Side-chain swaps in a minibinder against a thioesterase domain-containing protein

The target is a thioesterase domain-containing protein from Pseudomonadota.

Target sequence: MPDIHYGVTPPEVAAELTGLELLRGAMHGLYPGAPIAEGLNFRLAEVEEGRVVFEGEPGPQHLNPLGSVHGGWVLTLVDSACGCAAHTVLGAGVGYTTVETKANFTRALRPDAGVVRTEGTVLSRGRTIITTEARVTDADGRLLAHGTSTLLVLK

Starting binder: MSTYKFPNSTITIEYDEDDDSYDVTQTDKDGDSDSVTVDRSDPSEILFLESKNGEKLYAQASLRKDGGVKVFVREDPPGYRIVDLRRRRR

Computed backbone of the complex, before any changes:
């Protein structure tokens, strides 16, 4: 019955963990979940090497002024799933940063759509550049968005 | 068998040479425990206990690449500690 808490993982803790270890621990409550995940109401649901799934449920605070779920909410999930997928293939203490995240929105997301799943996967792993993709689906499995992200491995 | 004491728990590590695996047990102050086994096919596992007074105890055992086991221990709220048991190569 782990409880999820939110915060920045202390650097000395993060330095001792591979990305896969860190994300599995965070999913189970050992390490903090990212603060942005609290504000946007999403969580890690699945973690394995080269692949993660986030589950999120948008709320009224995530709407654009016309009453639809803001595209930025979806784009943040694409970015997060891609980045975390890349993180799972990195060794302890290896940093990375996002160079580009892009999404195409293929179906309008209604605020009452329920749980939205975002699956991120590693497409290509080079020494310095990791390319990733993500797919965003509603509770019925319909595609809401897809995107890509490029991550730079830091030395 | 190696035993490591922390403020709110004890970590016990036992190596099984027949299976080339490590049994890692976290025991709380009331004597309740959780155990995992790590080996080459399952090299990382999470331990979790909630004590009778609601104290939450977390650990993650990870097989080292060069032999041995690393156990990262978190106890709510005191922070994080690490146990790093290296296997001798003899």
């Amino acid at each position: 019955m782990p409880d999820i808490h939110y915060g920045v993982t202390p650097p000395e803790v993060a330095a001792e963990l591979t990305g896969l270890e860190l994300l599995r621990g965070a999913m189970h409550g050992l390490y903090p979940g990212a603060p942005i995940a609290e504000g946007l109401n999403f969580r890690l649901a699945e973690v394995e090497e080269g692949r993660v799934v986030f589950e999120g449920e948008p709320g009224p605070q995530h709407l654009n002024p016309l009453g639809s779920v803001h595209g930025g909410w979806v784009l943040t999930l694409v970015d997060s799933a891609c980045g975390c997928a890349a993180h799972t293939v990195l060794g302890a203490g290896v940093g990375y940063t996002t160079v580009e995240t892009k999404a195409n929105f293929t179906r309008a997301l209604r605020p009452d759509a329920g749980v939205v799943r975002t699956e991120g996967t590693v497409l290509s792993r080079g020494r310095t550049i990791i390319t990733t993709e993500a797919r965003v689906t509603d509770a019925d499995g319909r595609l809401l968005a897809h995107g890509t992200s490029t991550l730079l491995v830091l030395k | 068998m190696s035993t490591y004491k922390f403020p709110n728990s004890t970590i016990t590590i036992e190596y099984d040479e027949d299976d080339d695996s490590y049994d890692v047990t976290q025991t709380d102050k009331d004597g309740d425990s959780d155990s995992v086994t790590v080996d080459r096919s399952d090299p990382s596992e999470i331990l979790f206990l909630e004590s009778k007074n609601g104290e939450k105890l977390y650990a993650q055992a990870s097989l080292r690449k060069d032999g041995g086991v690393k156990v990262f221990v978190r106890e709510d709220p005191p922070g994080y500690r690490i146990v790093d048991l290296r296997r001798r190569r003899r």

All structures and binding changes here are computed, not measured, and reflect how a structure prediction model judges each variant's interface.

1. The starting binder, our first template, takes three swaps: Phe48 to His, Phe72 to Val and Pro78 to Asp. Phe48, on strand 5, touches target Met1 and Pro2; Phe72, on strand 7, touches target Val13, Glu16 and Tyr31; loop residue Pro78 has no steady partner. Predicted affinity rises sharply, and this becomes the template. Val72 keeps only target Tyr31, His48 and Asp78 make no lasting contact, and binder Tyr80 gains target Leu30. Less bulk may let the surfaces settle together, though no swap is isolated.

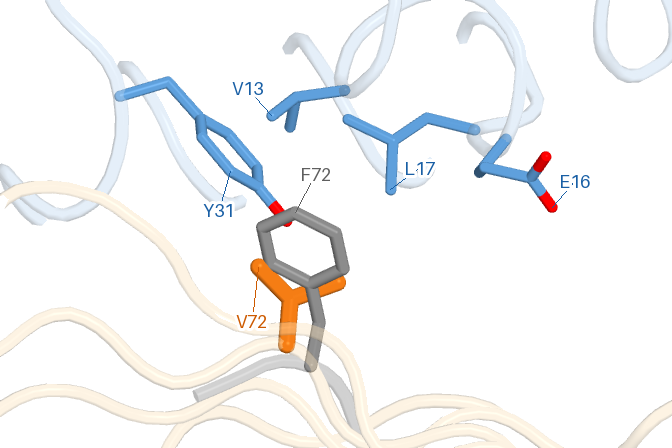
Phe72 to Val near target Val13, Glu16 and Tyr31, with the old side chain gray, the new one orange and target residues blue. In every panel, a dashed line is a polar contact in that particular model; a bond that most other predictions lack is treated as absent in the text.

2. Next come Ile46 to Tyr, Lys70 to Glu and Arg74 to Ile. Loop residue Ile46 rests on target His28. On strand 7, Lys70 bonds to the target's Glu16 backbone and pairs with its Glu21, while Arg74 bonds to its Gly29 backbone and touches its Leu30. The modelled interaction gets much weaker, with no reliable placement of the binder. Putting Glu70 near two target glutamates plausibly causes repulsion.

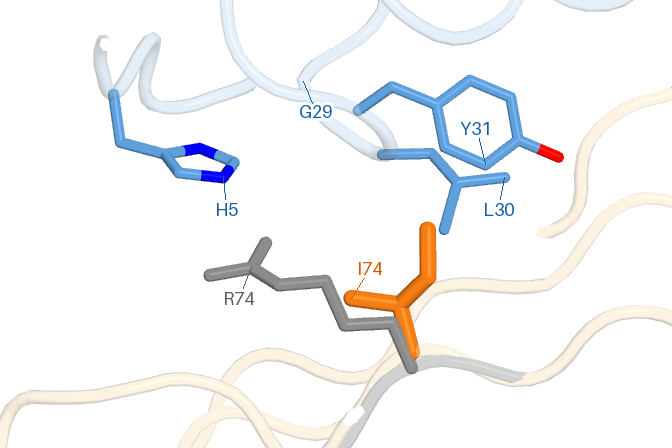
Arg74 to Ile, overlaid on the template's pose, near target His5, Gly29 and Leu30.

3. Gln60 to His alters a strand 6 residue that lies against target Glu21 and Leu30 and hydrogen-bonds to the target's Glu21 backbone and Tyr31. The calculation strongly disfavors it. His60 keeps the Tyr31 bond but loses the backbone bond, and binder Lys70 loses its salt bridge. The ring probably cannot span both partners as the flexible amide does.

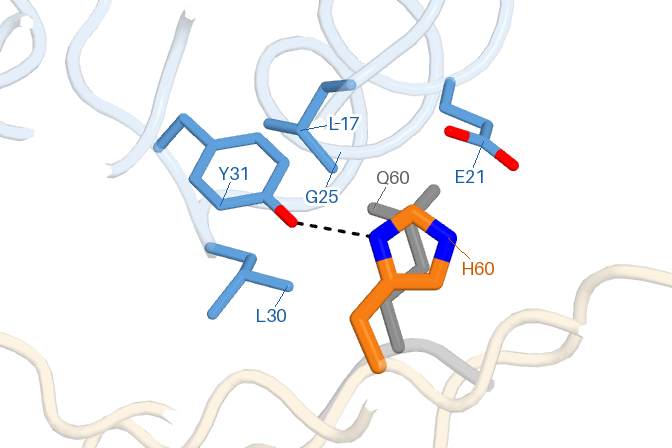
Gln60 to His near target Glu21, Leu30 and Tyr31.

4. Val72 to Ala trims a side chain touching target Tyr31. Predicted affinity falls. Ala72 still reaches that ring, but a lone methyl group likely buries less of it.

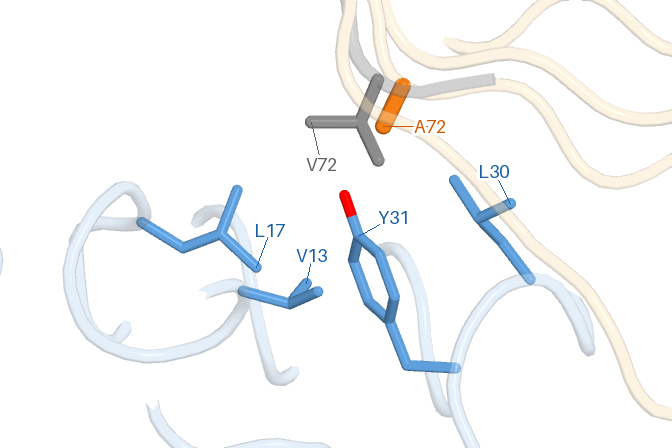
Val72 to Ala near target Val13, Leu17 and Tyr31.

5. On strand 8, Tyr80 to Val replaces a ring that contacts target Pro10, Val13, Leu30 and Tyr31 and bonds to the Leu30 backbone. This is predicted to destabilize the complex greatly, and the binding position becomes uncertain. Valine has neither the reach nor the hydroxyl of tyrosine, which appears to be an anchor.

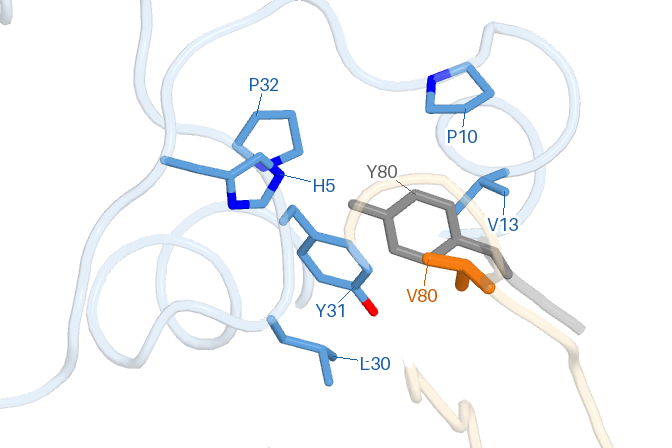
Tyr80 to Val near target Pro10, Val13, Leu30 and Tyr31.

6. Lys56 to Thr, Lys70 to Arg and Arg74 to Leu change a loop contact with target Asp3, the link to target Glu16 and Glu21, and the bond to target Gly29. Predicted affinity falls steeply, leaving no dependable arrangement to inspect. Arg70 conserves charge, so the two lost positive charges are suspects, although its different shape could also matter.

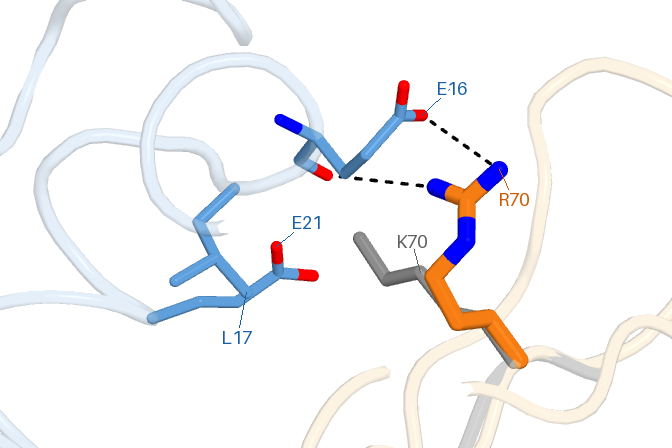
Lys70 to Arg near target Glu16, Leu17 and Glu21.

7. This trial combines Ala59 to Lys, Gln60 to Arg, Ser62 to Thr and Val72 to Ile. Ala59 grazes target Leu30, Gln60 and Ser62 bond to target Glu21, and Gln60 and Val72 meet target Tyr31. The set is heavily disfavored, and the model cannot settle on a complex. Every replacement is larger, suggesting crowding.

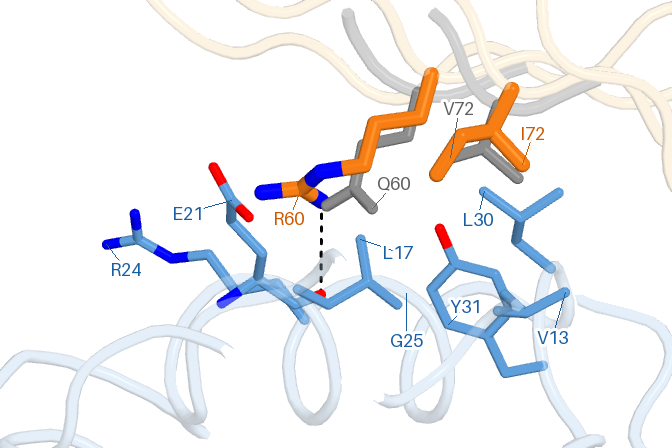
Gln60 to Arg and Val72 to Ile near target Glu21 and Tyr31.

8. Ser51 to Glu and Asp84 to Glu, at positions without steady contacts, accompany Tyr80 to His at the target's Pro10 and Tyr31 patch. The modelled interaction weakens greatly. His80 keeps the backbone bond but stops packing against target Pro10 and Leu30, and Glu84 approaches target Glu16. Lost packing and like-charge repulsion may outweigh a new salt bridge from binder Arg74 to target Asp3.

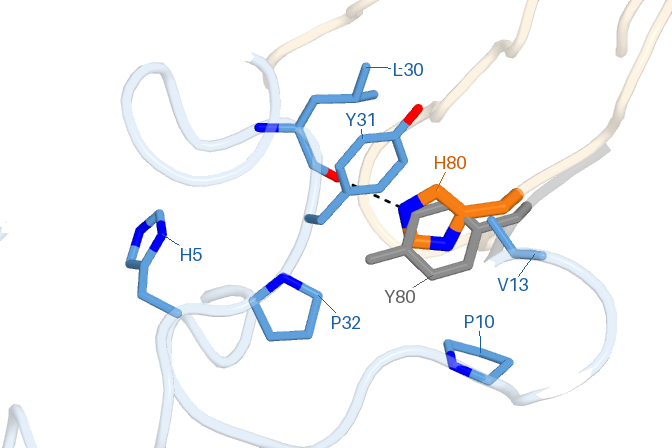
Tyr80 to His near target Pro10, Val13, Leu30 and Tyr31.

9. Gln60 to Met and Val72 to Trp change two partners of target Tyr31, while Ile82 to Lys changes a strand 8 contact with target Glu16. Predicted affinity drops. Met60 packs without hydrogen bonds, Trp72 shifts to target Val13, and Lys82 gains a salt bridge to target Glu16 as Lys70 loses its own. The new charge pair probably cannot repay the lost polar contacts.

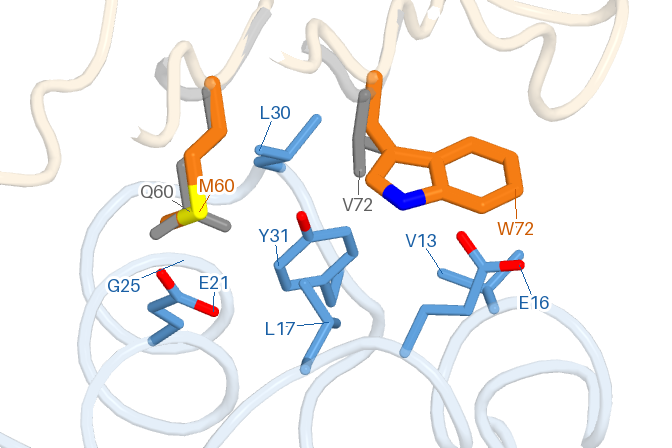
Gln60 to Met and Val72 to Trp near target Val13, Glu21 and Tyr31.

10. The swaps are Ile46 to Val, Gln60 to Tyr, Arg74 to Thr and Tyr80 to Leu. Ile46 touches target His28; the others bond to the target backbone at Glu21, Gly29 and Leu30, respectively. The calculation strongly disfavors the variant and finds no convincing docking. Disturbing these backbone bonds together is a likely cause.

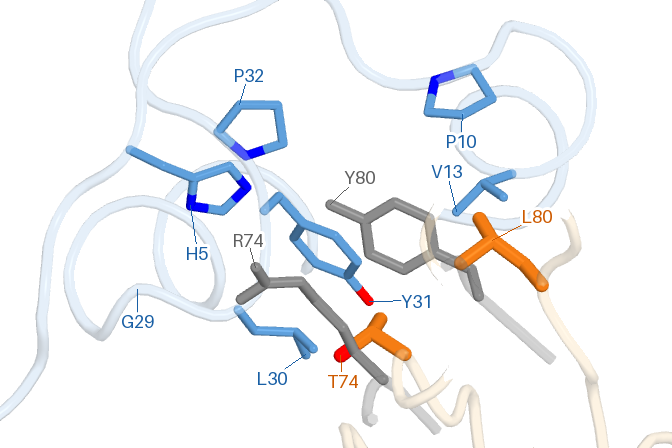
Tyr80 to Leu and Arg74 to Thr, overlaid on the template's pose, near target Pro10, Gly29 and Leu30.

11. Lys70 to Tyr, Val72 to Gln, Tyr80 to Phe and Ile82 to Asn alter residues facing target Glu16, Glu21 and the patch around Tyr31. The modelled interaction gets weaker. Phe80 keeps most of its packing but cannot bond to target Leu30, Tyr70 forfeits the lysine's polar contacts, Gln72 touches target Val13 and Tyr31, and Asn82 disengages. Packing alone seems a poor substitute for the lost bonds.

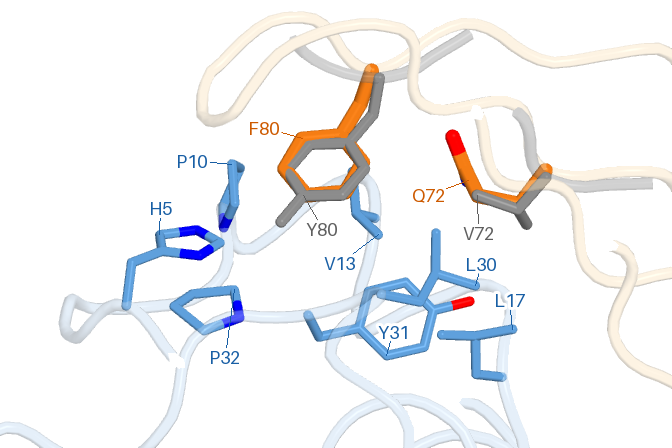
Tyr80 to Phe and Val72 to Gln near target Val13, Leu30 and Tyr31.

12. Ile46 to Val, Lys56 to Arg and Arg74 to Val affect contacts with target His28, Asp3, and Gly29 and Leu30, respectively. Predicted affinity falls sharply. Both valines retain packing, but Arg56 only brushes target Asp3, and binder positions 74 and 80 lose their backbone bonds. Losing both bonds may loosen the hold on this target loop.

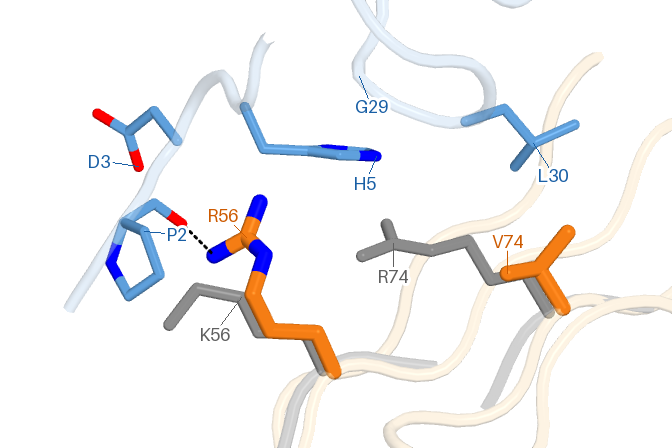
Lys56 to Arg and Arg74 to Val near target Asp3, Gly29 and Leu30.

13. Ser62 to His enlarges a strand 6 residue hydrogen-bonded to target Glu21. The swap is predicted to destabilize the complex severely. His62 still bonds to that glutamate, but binder Gln60 loses its hold on it, and binder Tyr58 leaves target Gly29. The ring probably crowds out a neighbor's more valuable interaction.

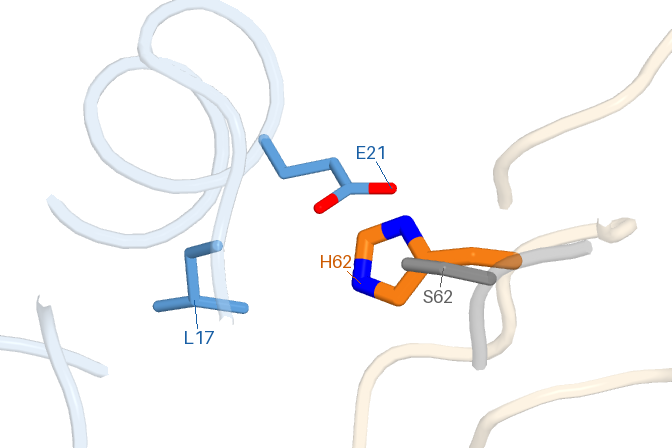
Ser62 to His near target Leu17 and Glu21.

14. Ile46 to Ser, Arg74 to Asn and Ile82 to Tyr replace partners of target His28, Gly29 and Glu16, respectively. The modelled interaction becomes far weaker, and the binder's placement is unresolved. Asparagine may be too short to stand in for arginine, but the other swaps could contribute.

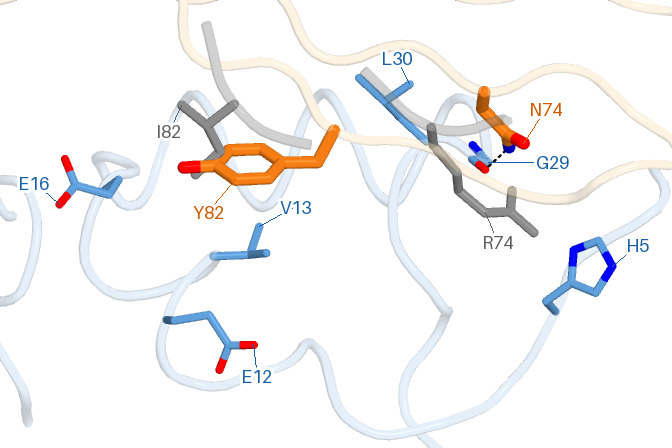
Arg74 to Asn and Ile82 to Tyr near target His5, Glu16 and Gly29.

15. Ser44 to Arg, Gln60 to Tyr, Tyr80 to Met and Ile82 to Tyr come together. Loop residue Ser44 skims target Glu21, Gln60 and Tyr80 engage target Tyr31 and the target backbone, and Ile82 touches target Glu16. Predicted affinity plunges, with no trustworthy binding geometry. The single swaps at 60 and 80 make those positions the likeliest causes.

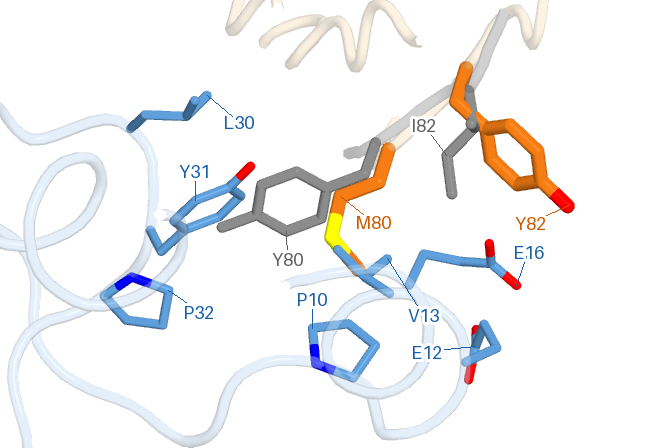
Tyr80 to Met and Ile82 to Tyr, overlaid on the template's pose, near target Val13, Glu16 and Tyr31.

16. Leu57 to Ala and Tyr58 to Gln, both in a loop, join Arg74 to Val. Leu57 has no steady partner; Tyr58 bonds to the target's Asp3 backbone and, like Arg74, contacts target Gly29 and Leu30. The calculation disfavors the combination. Gln58 and Val74 keep only target Leu30, and binder Lys56 leaves target Asp3. Removing the arginine is again a plausible cost.

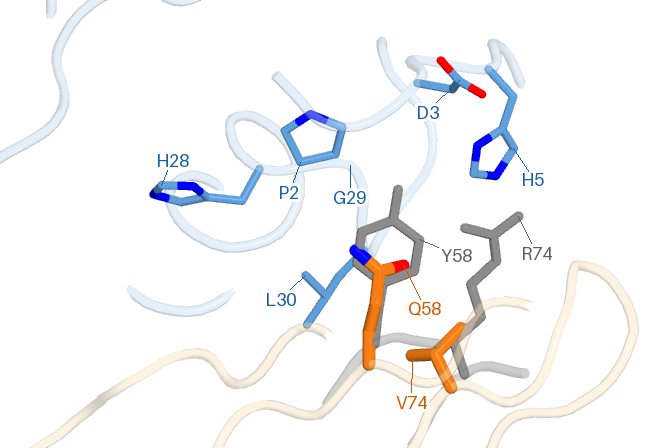
Tyr58 to Gln and Arg74 to Val near target Asp3, Gly29 and Leu30.

17. Tyr58 to Gly, on its own, removes the side chain that meets target Asp3, Gly29 and Leu30. Predicted affinity rises, and the variant becomes the template. Gly58 hardly reaches target Leu30, but binder Ile46 gains target Arg24 and binder His48 gains target His28. Removing the ring may let these residues approach the target helix.

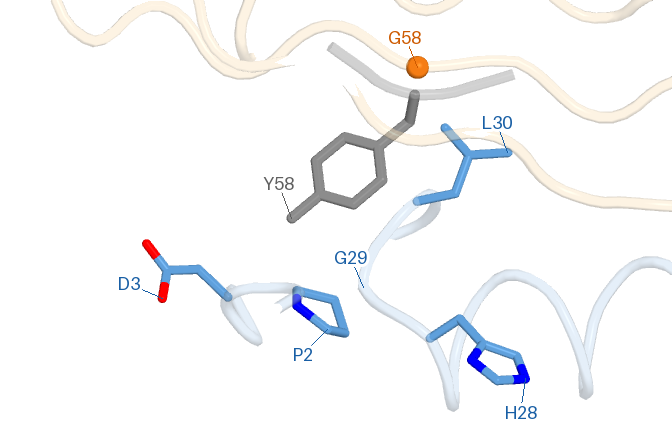
Tyr58 to Gly near target Asp3, Gly29 and Leu30.

18. Arg40 to Ala, Leu57 to Gly and Arg86 to Pro in loops, with Leu85 to Gln on strand 8, change residues lacking steady target contacts. The modelled interaction gets stronger, and all four are kept. Gly57 grazes target Gly29 and Leu30, Ile46 moves to target Leu20 and Glu21, His48 adds target Arg24, and Arg74 loses its bond to target Gly29. A more flexible loop may permit this shift, but the contacts do not clearly explain the gain.

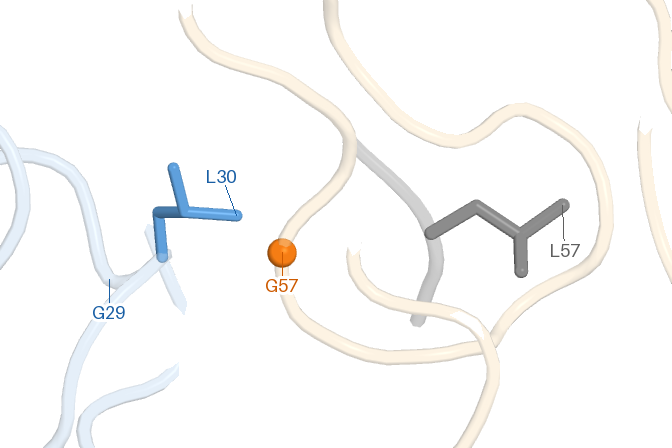
Leu57 to Gly, with the old binder overlaid on the new pose, near target Gly29 and Leu30.

The best design carries the swaps of trials 1, 17 and 18, with a confidently modelled interface and much higher predicted affinity than the start.

Final binder: MSTYKFPNSTITIEYDEDDDSYDVTQTDKDGDSDSVTVDASDPSEILHLESKNGEKGGAQASLRKDGGVKVVVREDPDGYRIVDQPRRRR

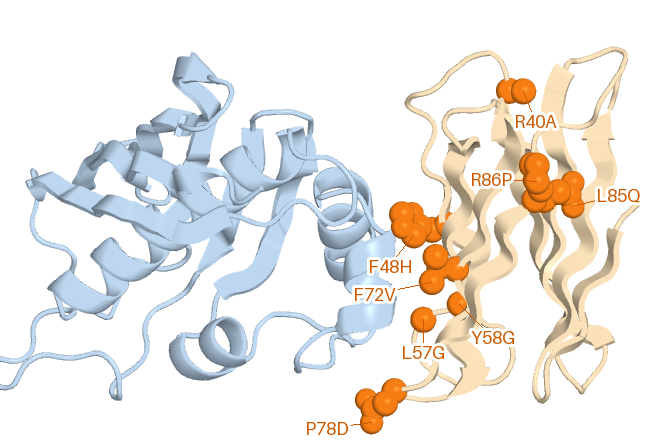
The final complex, with the target pale blue, the binder pale orange and side chains that differ from the start as orange spheres.

The predictions favor a binder whose strands grip the target around Glu21 and Tyr31. Single swaps give the clearest support: glutamine at binder position 60 to bridge those residues, a small serine at 62 to bond to target Glu21, valine over alanine at 72, and tyrosine at 80 to cover target Pro10, Val13 and Tyr31 while bonding to the Leu30 backbone.

Combined swaps suggest keeping binder Lys70 beside the target glutamates and binder Arg74, which finally bonds to target His5. Binder Ile46, His48 and Ile82 add packing against helical parts of the target. Glycine is favored at 58, and possibly at 57. The calculations argue against extra bulk at 60 and 62, smaller side chains at 74 and 80, and acidic groups near target Glu16 and Glu21.